# Side-chain changes in a nanobody against a DUF6630 protein

The target is a DUF6630 domain-containing protein from Flavobacteriaceae, and the sequence shown may be one domain of it. Its binding site combines helices with neighbouring loops and strands. The binder is a 117-residue nanobody.

Target sequence: MGRIEPLLELAKLISEDDSFVSEVQLAENQPFNYLGQFERALQERGIHSAIPSLPWIAFVDGLARRDQLVELDWKDDPQELIATTMKLLKNHPEHEGLAEPIKKIEPFIDEDIEEFLPQLNAALKEFDVQLVWIDIDSDSYPLTILPSKNVDEAERLASEADYGSLKL

Starting nanobody: QWQLVESGGGLVQAGGSLRLSCTASGFISDISYIGWYRQTAGNEREWVAFILKSGLTLYADSVKGRFTISRDNAKNTVYLQMNSLKPEDTAVYYCAAALTGETRFSWGQGTPVTVSS

Structure prediction before any mutation:
Amino acid sequence: MGRIEPLLELAKLISEDDSFVSEVQLAENQPFNYLGQFERALQERGIHSAIPSLPWIAFVDGLARRDQLVELDWKDDPQELIATTMKLLKNHPEHEGLAEPIKKIEPFIDEDIEEFLPQLNAALKEFDVQLVWIDIDSDSYPLTILPSKNVDEAERLASEADYGSLKL
Amino acid sequence: QWQLVESGGGLVQAGGSLRLSCTASGFISDISYIGWYRQTAGNEREWVAFILKSGLTLYADSVKGRFTISRDNAKNTVYLQMNSLKPEDTAVYYCAAALTGETRFSWGQGTPVTVSS
């Protein structure tokens, strides 16, 4: 059984948008209203009822609707992680100047996203940012980007909420 | 308070070399990464090179192989050795740095470089 208060704190840590926090809260407090409002997106995930993890799904989908999360498929080319990083940095104007230097990190690109992600993050940490995987227990990688200073708190809050896994 | 001070700009013939310096002065905490941008009139600043706290160096394609960035931590100074200069390298060169834990750049005032044909 998840705890909504830590999840709402996590939502506030990641996004300034009060409507995002309200959407996550709606998924917990009025799950049938959430299901009705976001039916199309949830059906694409095979979600047809008020499952216990619905607030975690709302967290992922809410960030994605606001261009603050990109979800890669397990089959996607690992080079898509670089494009994903560029897109996420663009939504943080203070980091926009980092797009070209980050492209020039010529990493050893692994065959798999899961193997490449830690290598890319090691390089991103040199710029005080890193990708964070919001694991919804699917064949996908919902990814957001955080300032490195916020990652420990985000991981703690996700663990306390216990709806799903935040992986580094 | 602290500031970045560039030096070493000037006029040079094509094929020549210049060495730019950027010194961080005043009260300073750790610098996380530092590098160079350049700007021509009427255009956006263009990234040139960075050196990271780890010592990793990164270069724009237009300068890779010709420019070398290096750092002297004892002097809080970063150097840009510019060899095989071309007229298209003509620009004002700006030093940019970020302190550890901060995301905003601090900028120098710029040093002009002119490469004549």
């Amino acid at each position: 059984m998840g705890r909504i208060e830590p999840l709402l704190e996590l939502a506030k840590l990641i996004s300034e948008d009060d409507s995002f926090v309200s959407e996550v809260q709606l998924a917990e407090n009025q799950p049938f209203n959430y299901l009705g409002q976001f039916e199309r997106a949830l059906q694409e995930r095979g979600i047809h009822s008020a499952i216990p993890s619905l607030p975690w799904i709302a967290f992922v989908d809410g960030l994605a609707r606001r261009d603050q999360l990109v979800e890669l498929d397990w089959k996607d080319d690992p080079q898509e992680l670089i494009a994903t990083t560029m897109k996420l940095l663009k939504n943080h104007p203070e980091h926009e100047g980092l797009a070209e230097p980050i492209k020039k990190i010529e990493p050893f690109i692994d065959e798999d996203i899961e193997e490449f992600l830690p290598q890319l993050n090691a390089a991103l940490k040199e710029f005080d940012v890193q990708l964070v995987w919001i694991d919804i227990d699917s064949d996908s990688y919902p990814l957001t980007i955080l300032p490195s200073k916020n990652v420990d708190e985000a991981e703690r809050l996700a663990s306390e909420a216990d709806y799903g896994s935040l992986k580094l | 308070q602290w500031q970045l001070v560039e030096s070493g700009g000037g006029l040079v013939q094509a094929g020549g070399s210049l060495r730019l310096s950027c010194t961080a002065s005043g009260f300073i905490s750790d610098i996380s990464y530092i590098g160079w941008y350049r700007q021509t009139a009427g255009n956006e600043r263009e990234w040139v090179a960075f050196i990271l706290k780890s010592g990793l160096t990164l270069y724009a394609d237009s300068v890779k192989g010709r420019f070398t960035i290096s750092r002297d931590n004892a002097k809080n100074t970063v150097y840009l050795q510019m060899n095989s200069l071309k007229p298209e390298d003509t620009a004002v060169y700006y030093c940019a740095a970020a302190l550890t834990g901060e995301t905003r750049f601090s900028w120098g005032q710029g040093t002009p470089v002119t490469v004549s044909s």

Numbering runs sequentially along each chain and follows no antibody scheme. At the site, the target's nonpolar L98, P101, I105, F127, V129 and P147 lie among the polar or charged E94, H95, K104, E126, D128 and K149.

All structures and binding effects here are computed estimates that await experimental confirmation. Each trial alters the working design, meaning the best sequence so far, and is compared with it.

## Trial 1: Y33R

The Y33R variant is predicted to bind more weakly than the working design. In CDR1, Y33 rests against target L98 and F127, whereas the arginine variant cannot be placed reliably. A charged side chain is probably a poor substitute for a ring on this nonpolar surface, and Y33 stays.

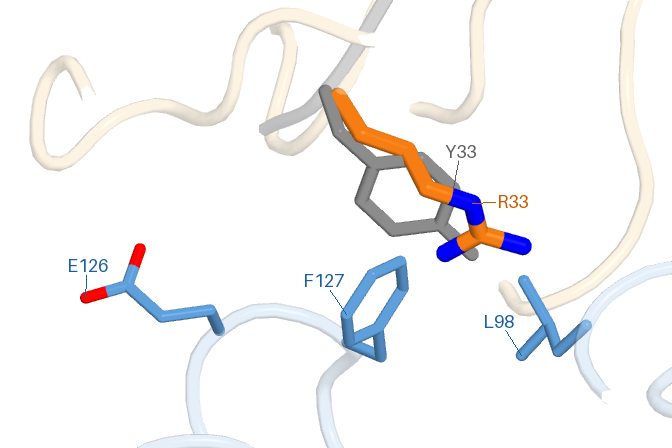
Y33R laid onto the earlier design's pose, with the old side chain gray, the new one orange, and target L98, E126 and F127 blue. Only one of the repeated predictions is pictured each time, with dashes for its possible hydrogen bonds; a bond that most other predictions lack is treated as absent in the text.

## Trial 2: Y33R and F105L

With Y33R and F105L together, the binder is predicted to underperform the working design. F105 in CDR3 shares target L98 with Y33, so the pair removes two aromatic partners of that leucine. No dependable binding geometry emerges, the separate effect of F105L is unclear, and neither change is kept.

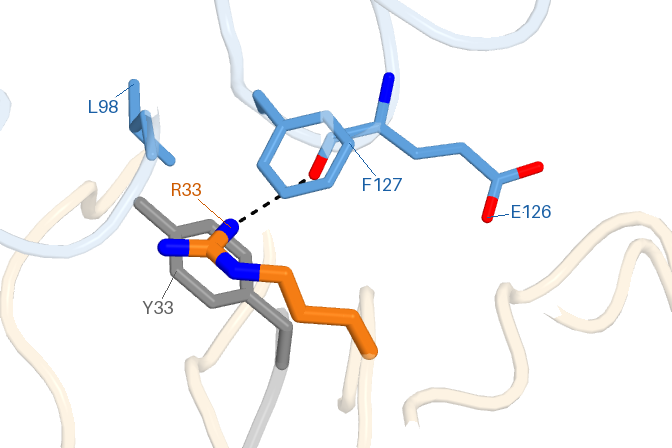
Y33R with target L98, E126 and F127.

## Trial 3: L58D

As a result of L58D, predicted affinity falls sharply. L58 in CDR2 lies against target K104 and F127. Aspartate might in principle pair with the lysine, but the variant has no trustworthy pose. Losing nonpolar cover and putting a charge beside the target's ring is the likely cost, so leucine remains.

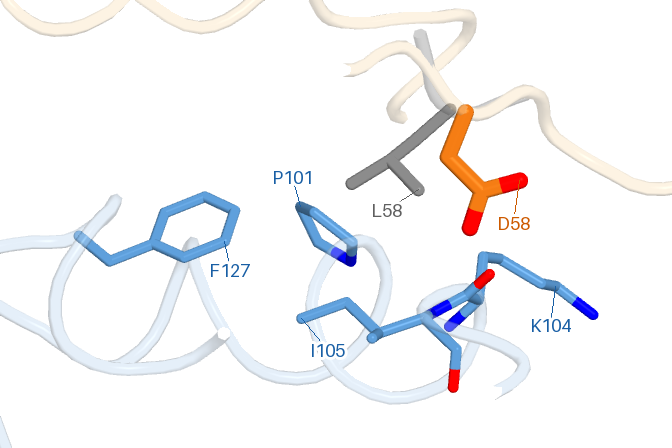
L58D laid onto the earlier design's pose, with target P101, K104, I105 and F127.

## Trial 4: T103L

Compared with the working design, the binder carrying T103L shows a loss of predicted affinity. T103 in CDR3 contacts target H95, while the leucine's placement is uncertain. Leucine has no hydroxyl, which may matter in this partly polar region. The change is dropped.

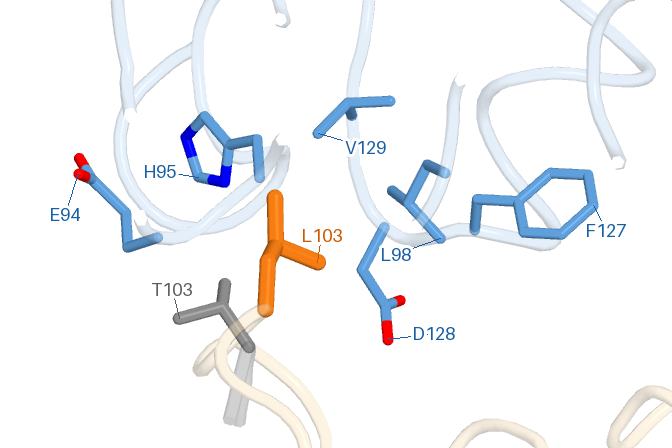
T103L with target E94, H95, L98, F127, D128 and V129.

## Trial 5: Y59N and E102T

With Y59N and E102T, the modelled association seems to deteriorate. Y59 in CDR2 only grazes target K104, as E102 in CDR3 does target D128, and the variant's position is unresolved. These slight contacts do not explain the loss. Both changes are discarded.

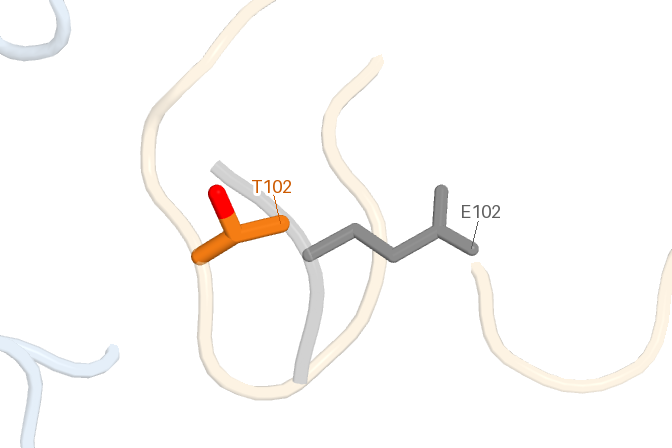
E102T, with no target residue close enough to be drawn.

## Trial 6: F50L

The F50L variant has predicted binding on par with the working design. At this CDR2 position, leucine meets target P101 and F127 just as phenylalanine does, suggesting that a ring is dispensable. Elsewhere, binder T103 reaches target V129 and binder R104 forms a salt bridge with target E94. With no net advantage, F50 is retained.

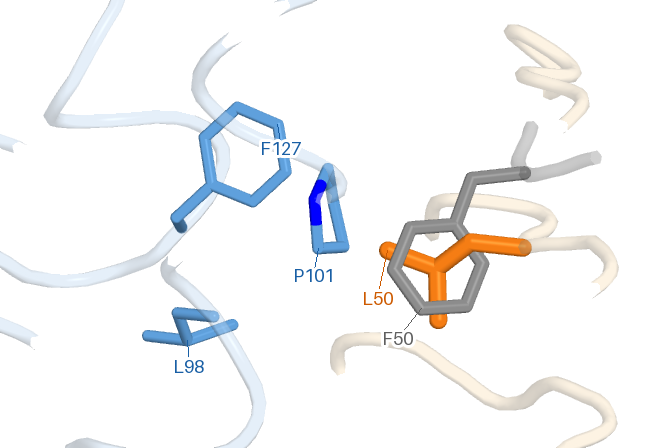
F50L with target L98, P101 and F127.

## Trial 7: L56R and T100E

Assessed with L56R and T100E, the binder is predicted to outperform the working design. L56 in CDR2 has no steady partner, but arginine forms a salt bridge with target E126. Position 100 in CDR3 only brushes target D128 before and after.

The new charge pair plausibly helps, although the changes are not tested separately. Binder E44 also comes near target E96, a potentially repulsive pairing. Both changes enter the working design.

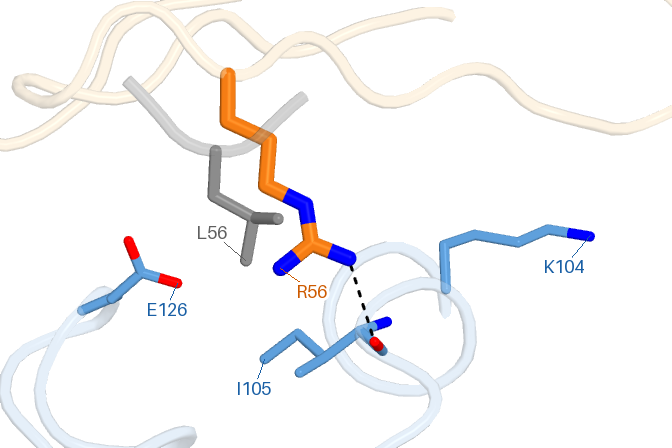
L56R with target K104, I105 and E126.

## Trial 8: S32T and T103F

As a result of S32T and T103F, computed affinity decreases greatly. In the working design, S32 in CDR1 hydrogen-bonds to target D128; threonine keeps contact but loses the bond. Binder T103 now hydrogen-bonds to target H95 and lies against H95, L98 and V129.

Phenylalanine trades target L98 for P147 and bonds to H95 through the backbone, while binder G101 gains a backbone hydrogen bond to target K149. Lost side-chain hydrogen bonding at either position could explain the decline. Neither change is kept.

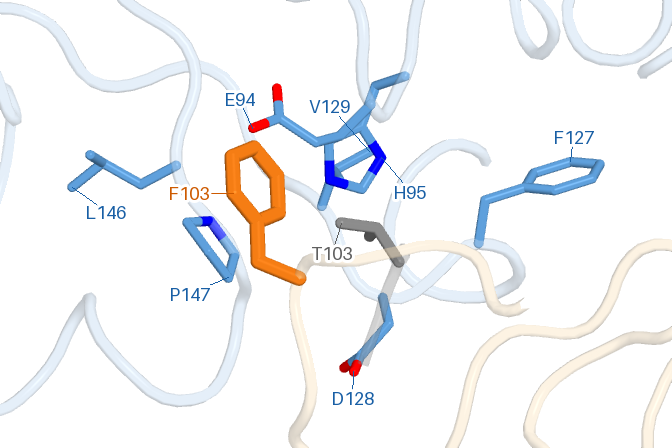
T103F with target residues including H95, V129 and P147.

## Trial 9: F50D and E100I

Relative to the working design, the binder carrying F50D and E100I shows a large loss of predicted affinity. Binder E100 hardly contacts target D128, whereas F50 covers target P101 and F127. Burying a carboxylate there seems the likelier cause, but the paired changes and the lack of a reliable pose leave this unproven. Both are dropped.

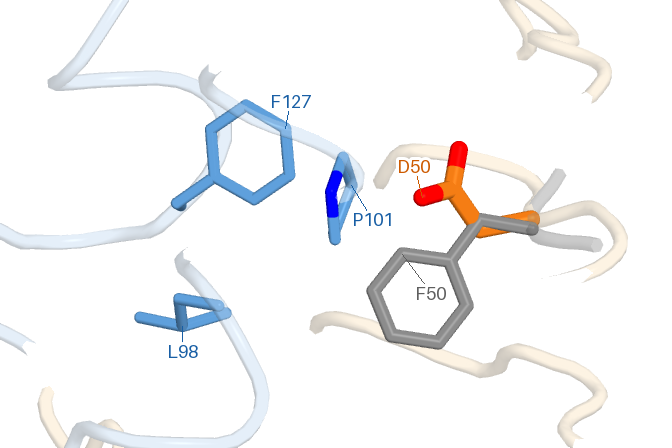
F50D with target L98, P101 and F127.

## Trial 10: T103R

With T103R, the modelled association appears to weaken. Arginine forms a salt bridge with target E94 and touches P147, but gives up threonine's hydrogen bond to target H95 and its packing against H95, L98 and V129. The charge pair apparently cannot repay those losses, and the working design is unchanged.

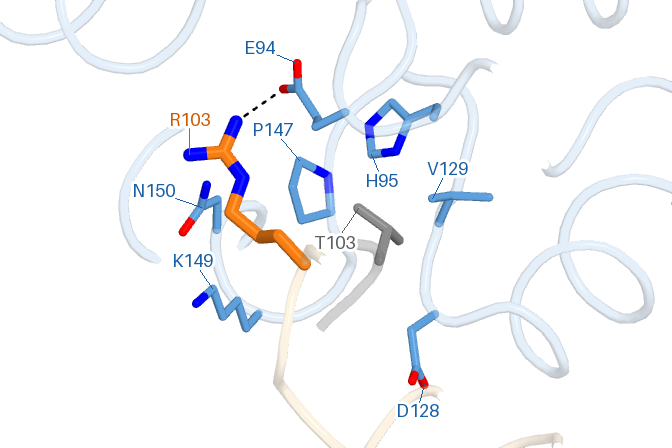
T103R with target residues including E94, H95, V129 and P147.

## Trial 11: F50M and R104P

The variant with F50M and R104P is predicted to bind more strongly than the working design. Methionine preserves the contacts with target P101 and F127, and binder L58 now also meets P101. In CDR3, position 104 only skims target E94, whether arginine or proline.

Flexible methionine may fit the patch better, or proline may steady the loop. The trial cannot separate these effects, and both changes carry forward.

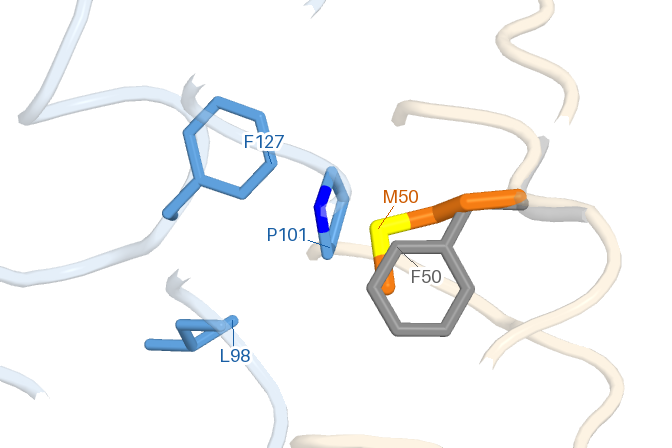
F50M with target L98, P101 and F127.

## Trial 12: S32H and R56Q

Given S32H and R56Q, the binder is expected to underperform the working design. Histidine replaces serine's hydrogen bond to target D128 with one to the backbone of target E126, and leans on both residues. Binder R56, which now lies against target I105 and bonds to its backbone, becomes a shorter glutamine that scarcely reaches it. Either loss could be responsible, so S32 and R56 stay.

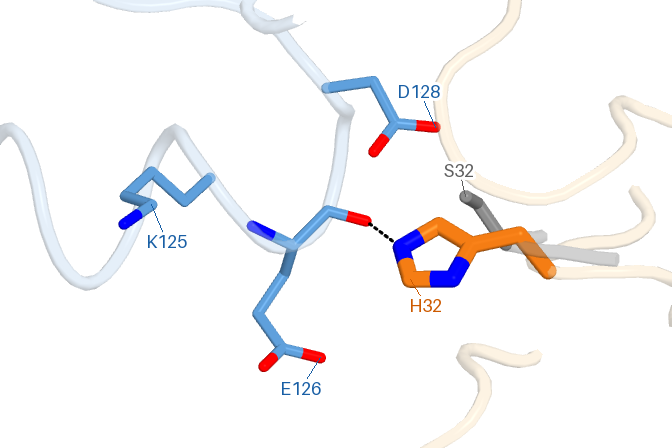
S32H with target K125, E126 and D128.

## Trial 13: T103Y

As a result of T103Y, predicted affinity increases. In the current model, threonine rests only against target H95. Tyrosine spreads across target E94, H95, L98, D128, V129, P147 and K149, with a hydrogen bond to H95 and a backbone hydrogen bond to K149.

A broad ring bearing a hydroxyl seems to suit this mixed surface, and leucine, arginine and phenylalanine all lack that combination. The phenylalanine comparison is imperfect because S32T accompanies it. T103Y is kept.

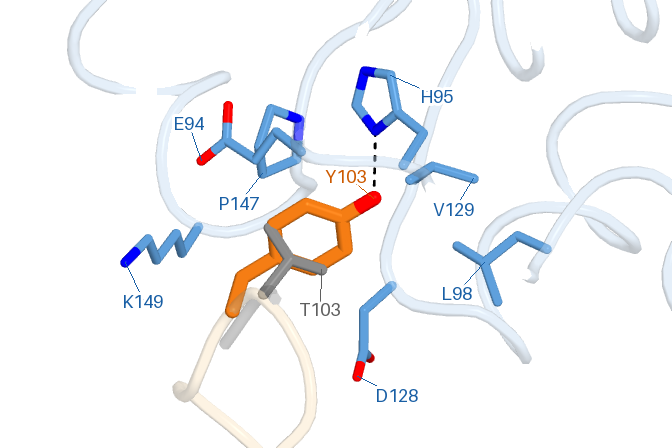
T103Y with target E94, H95, L98, D128, V129, P147 and K149.

## Trial 14: Y33F and P104D

Compared with the working design, the binder carrying Y33F and P104D shows a steep loss of computed affinity. Phenylalanine could still cover target L98 and F127, but lacks the hydroxyl for Y33's hydrogen bond to the F127 backbone. Binder P104 now rests on target E94, which aspartate might repel. Without a credible pose, both explanations remain inferences. Neither change is adopted.

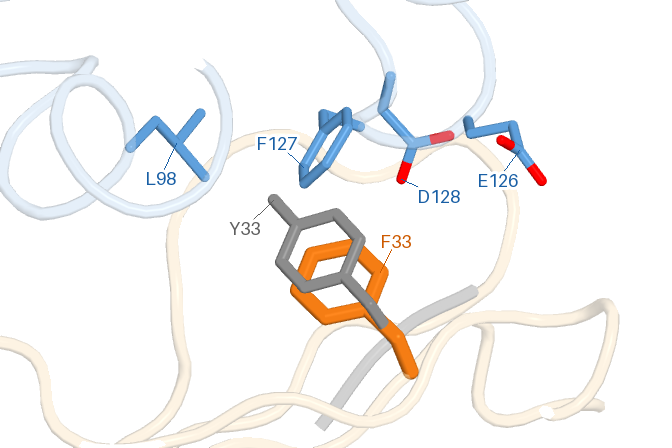
Y33F laid onto the earlier design's pose, with target L98, E126, F127 and D128.

## Trial 15: A98P

With A98P, the modelled association seems to improve. This CDR3 residue makes only marginal contact with target D128 in either form. Binder L58 gains contact with target K104, while Y33 loses its bond to the target F127 backbone and Y103 its contact with target D128. These exchanges do not clearly explain the gain; proline may favor a suitable loop shape. The change is kept.

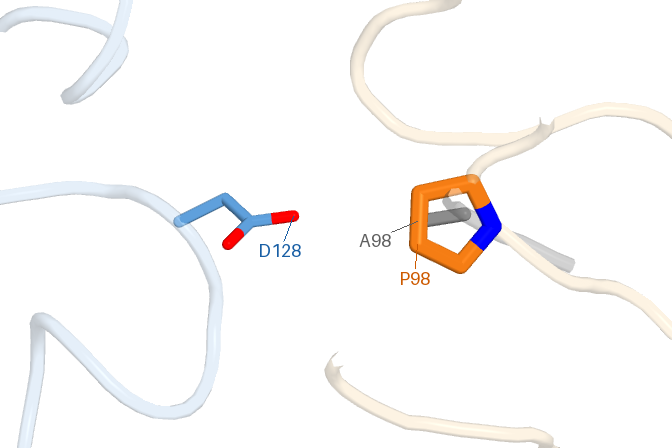
A98P with target D128.

## The resulting design

The best design combines F50M, L56R, A98P, T100E, T103Y and R104P, and is predicted to bind far better than the starting nanobody.

Final sequence: QWQLVESGGGLVQAGGSLRLSCTASGFISDISYIGWYRQTAGNEREWVAMILKSGRTLYADSVKGRFTISRDNAKNTVYLQMNSLKPEDTAVYYCAAPLEGEYPFSWGQGTPVTVSS

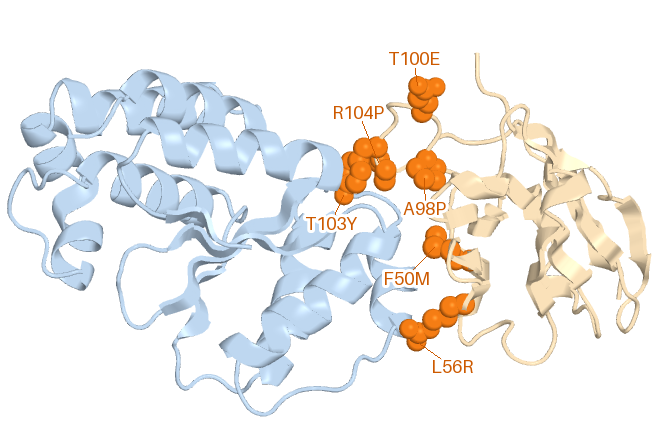
The final complex, with the target pale blue, the binder pale orange, and side chains that differ from the start as orange spheres.

## What this target wants from a binder

The predictions favor nonpolar cover over target L98, P101 and F127, supplied by binder Y33, W47, M50, L52, L58 and F105. Position 50 accepts phenylalanine, leucine or methionine. In CDR3 they favor tyrosine at 103, which both packs broadly and bonds to target H95, along with proline at 98 and, in company with M50, at 104.

Polar contacts surround this core. Binder S32 bonds to target D128, S54 to target E126, and D61 pairs with target K104. Binder Y37 and the long R56 reach the target backbone at G97 and I105, respectively.

The predictions disfavor arginine at binder position 33, aspartate at 58, and leucine or arginine at 103. Paired changes also caution, less conclusively, against aspartate at 50 or 104, replacing S32, shortening R56 and removing the hydroxyl of Y33.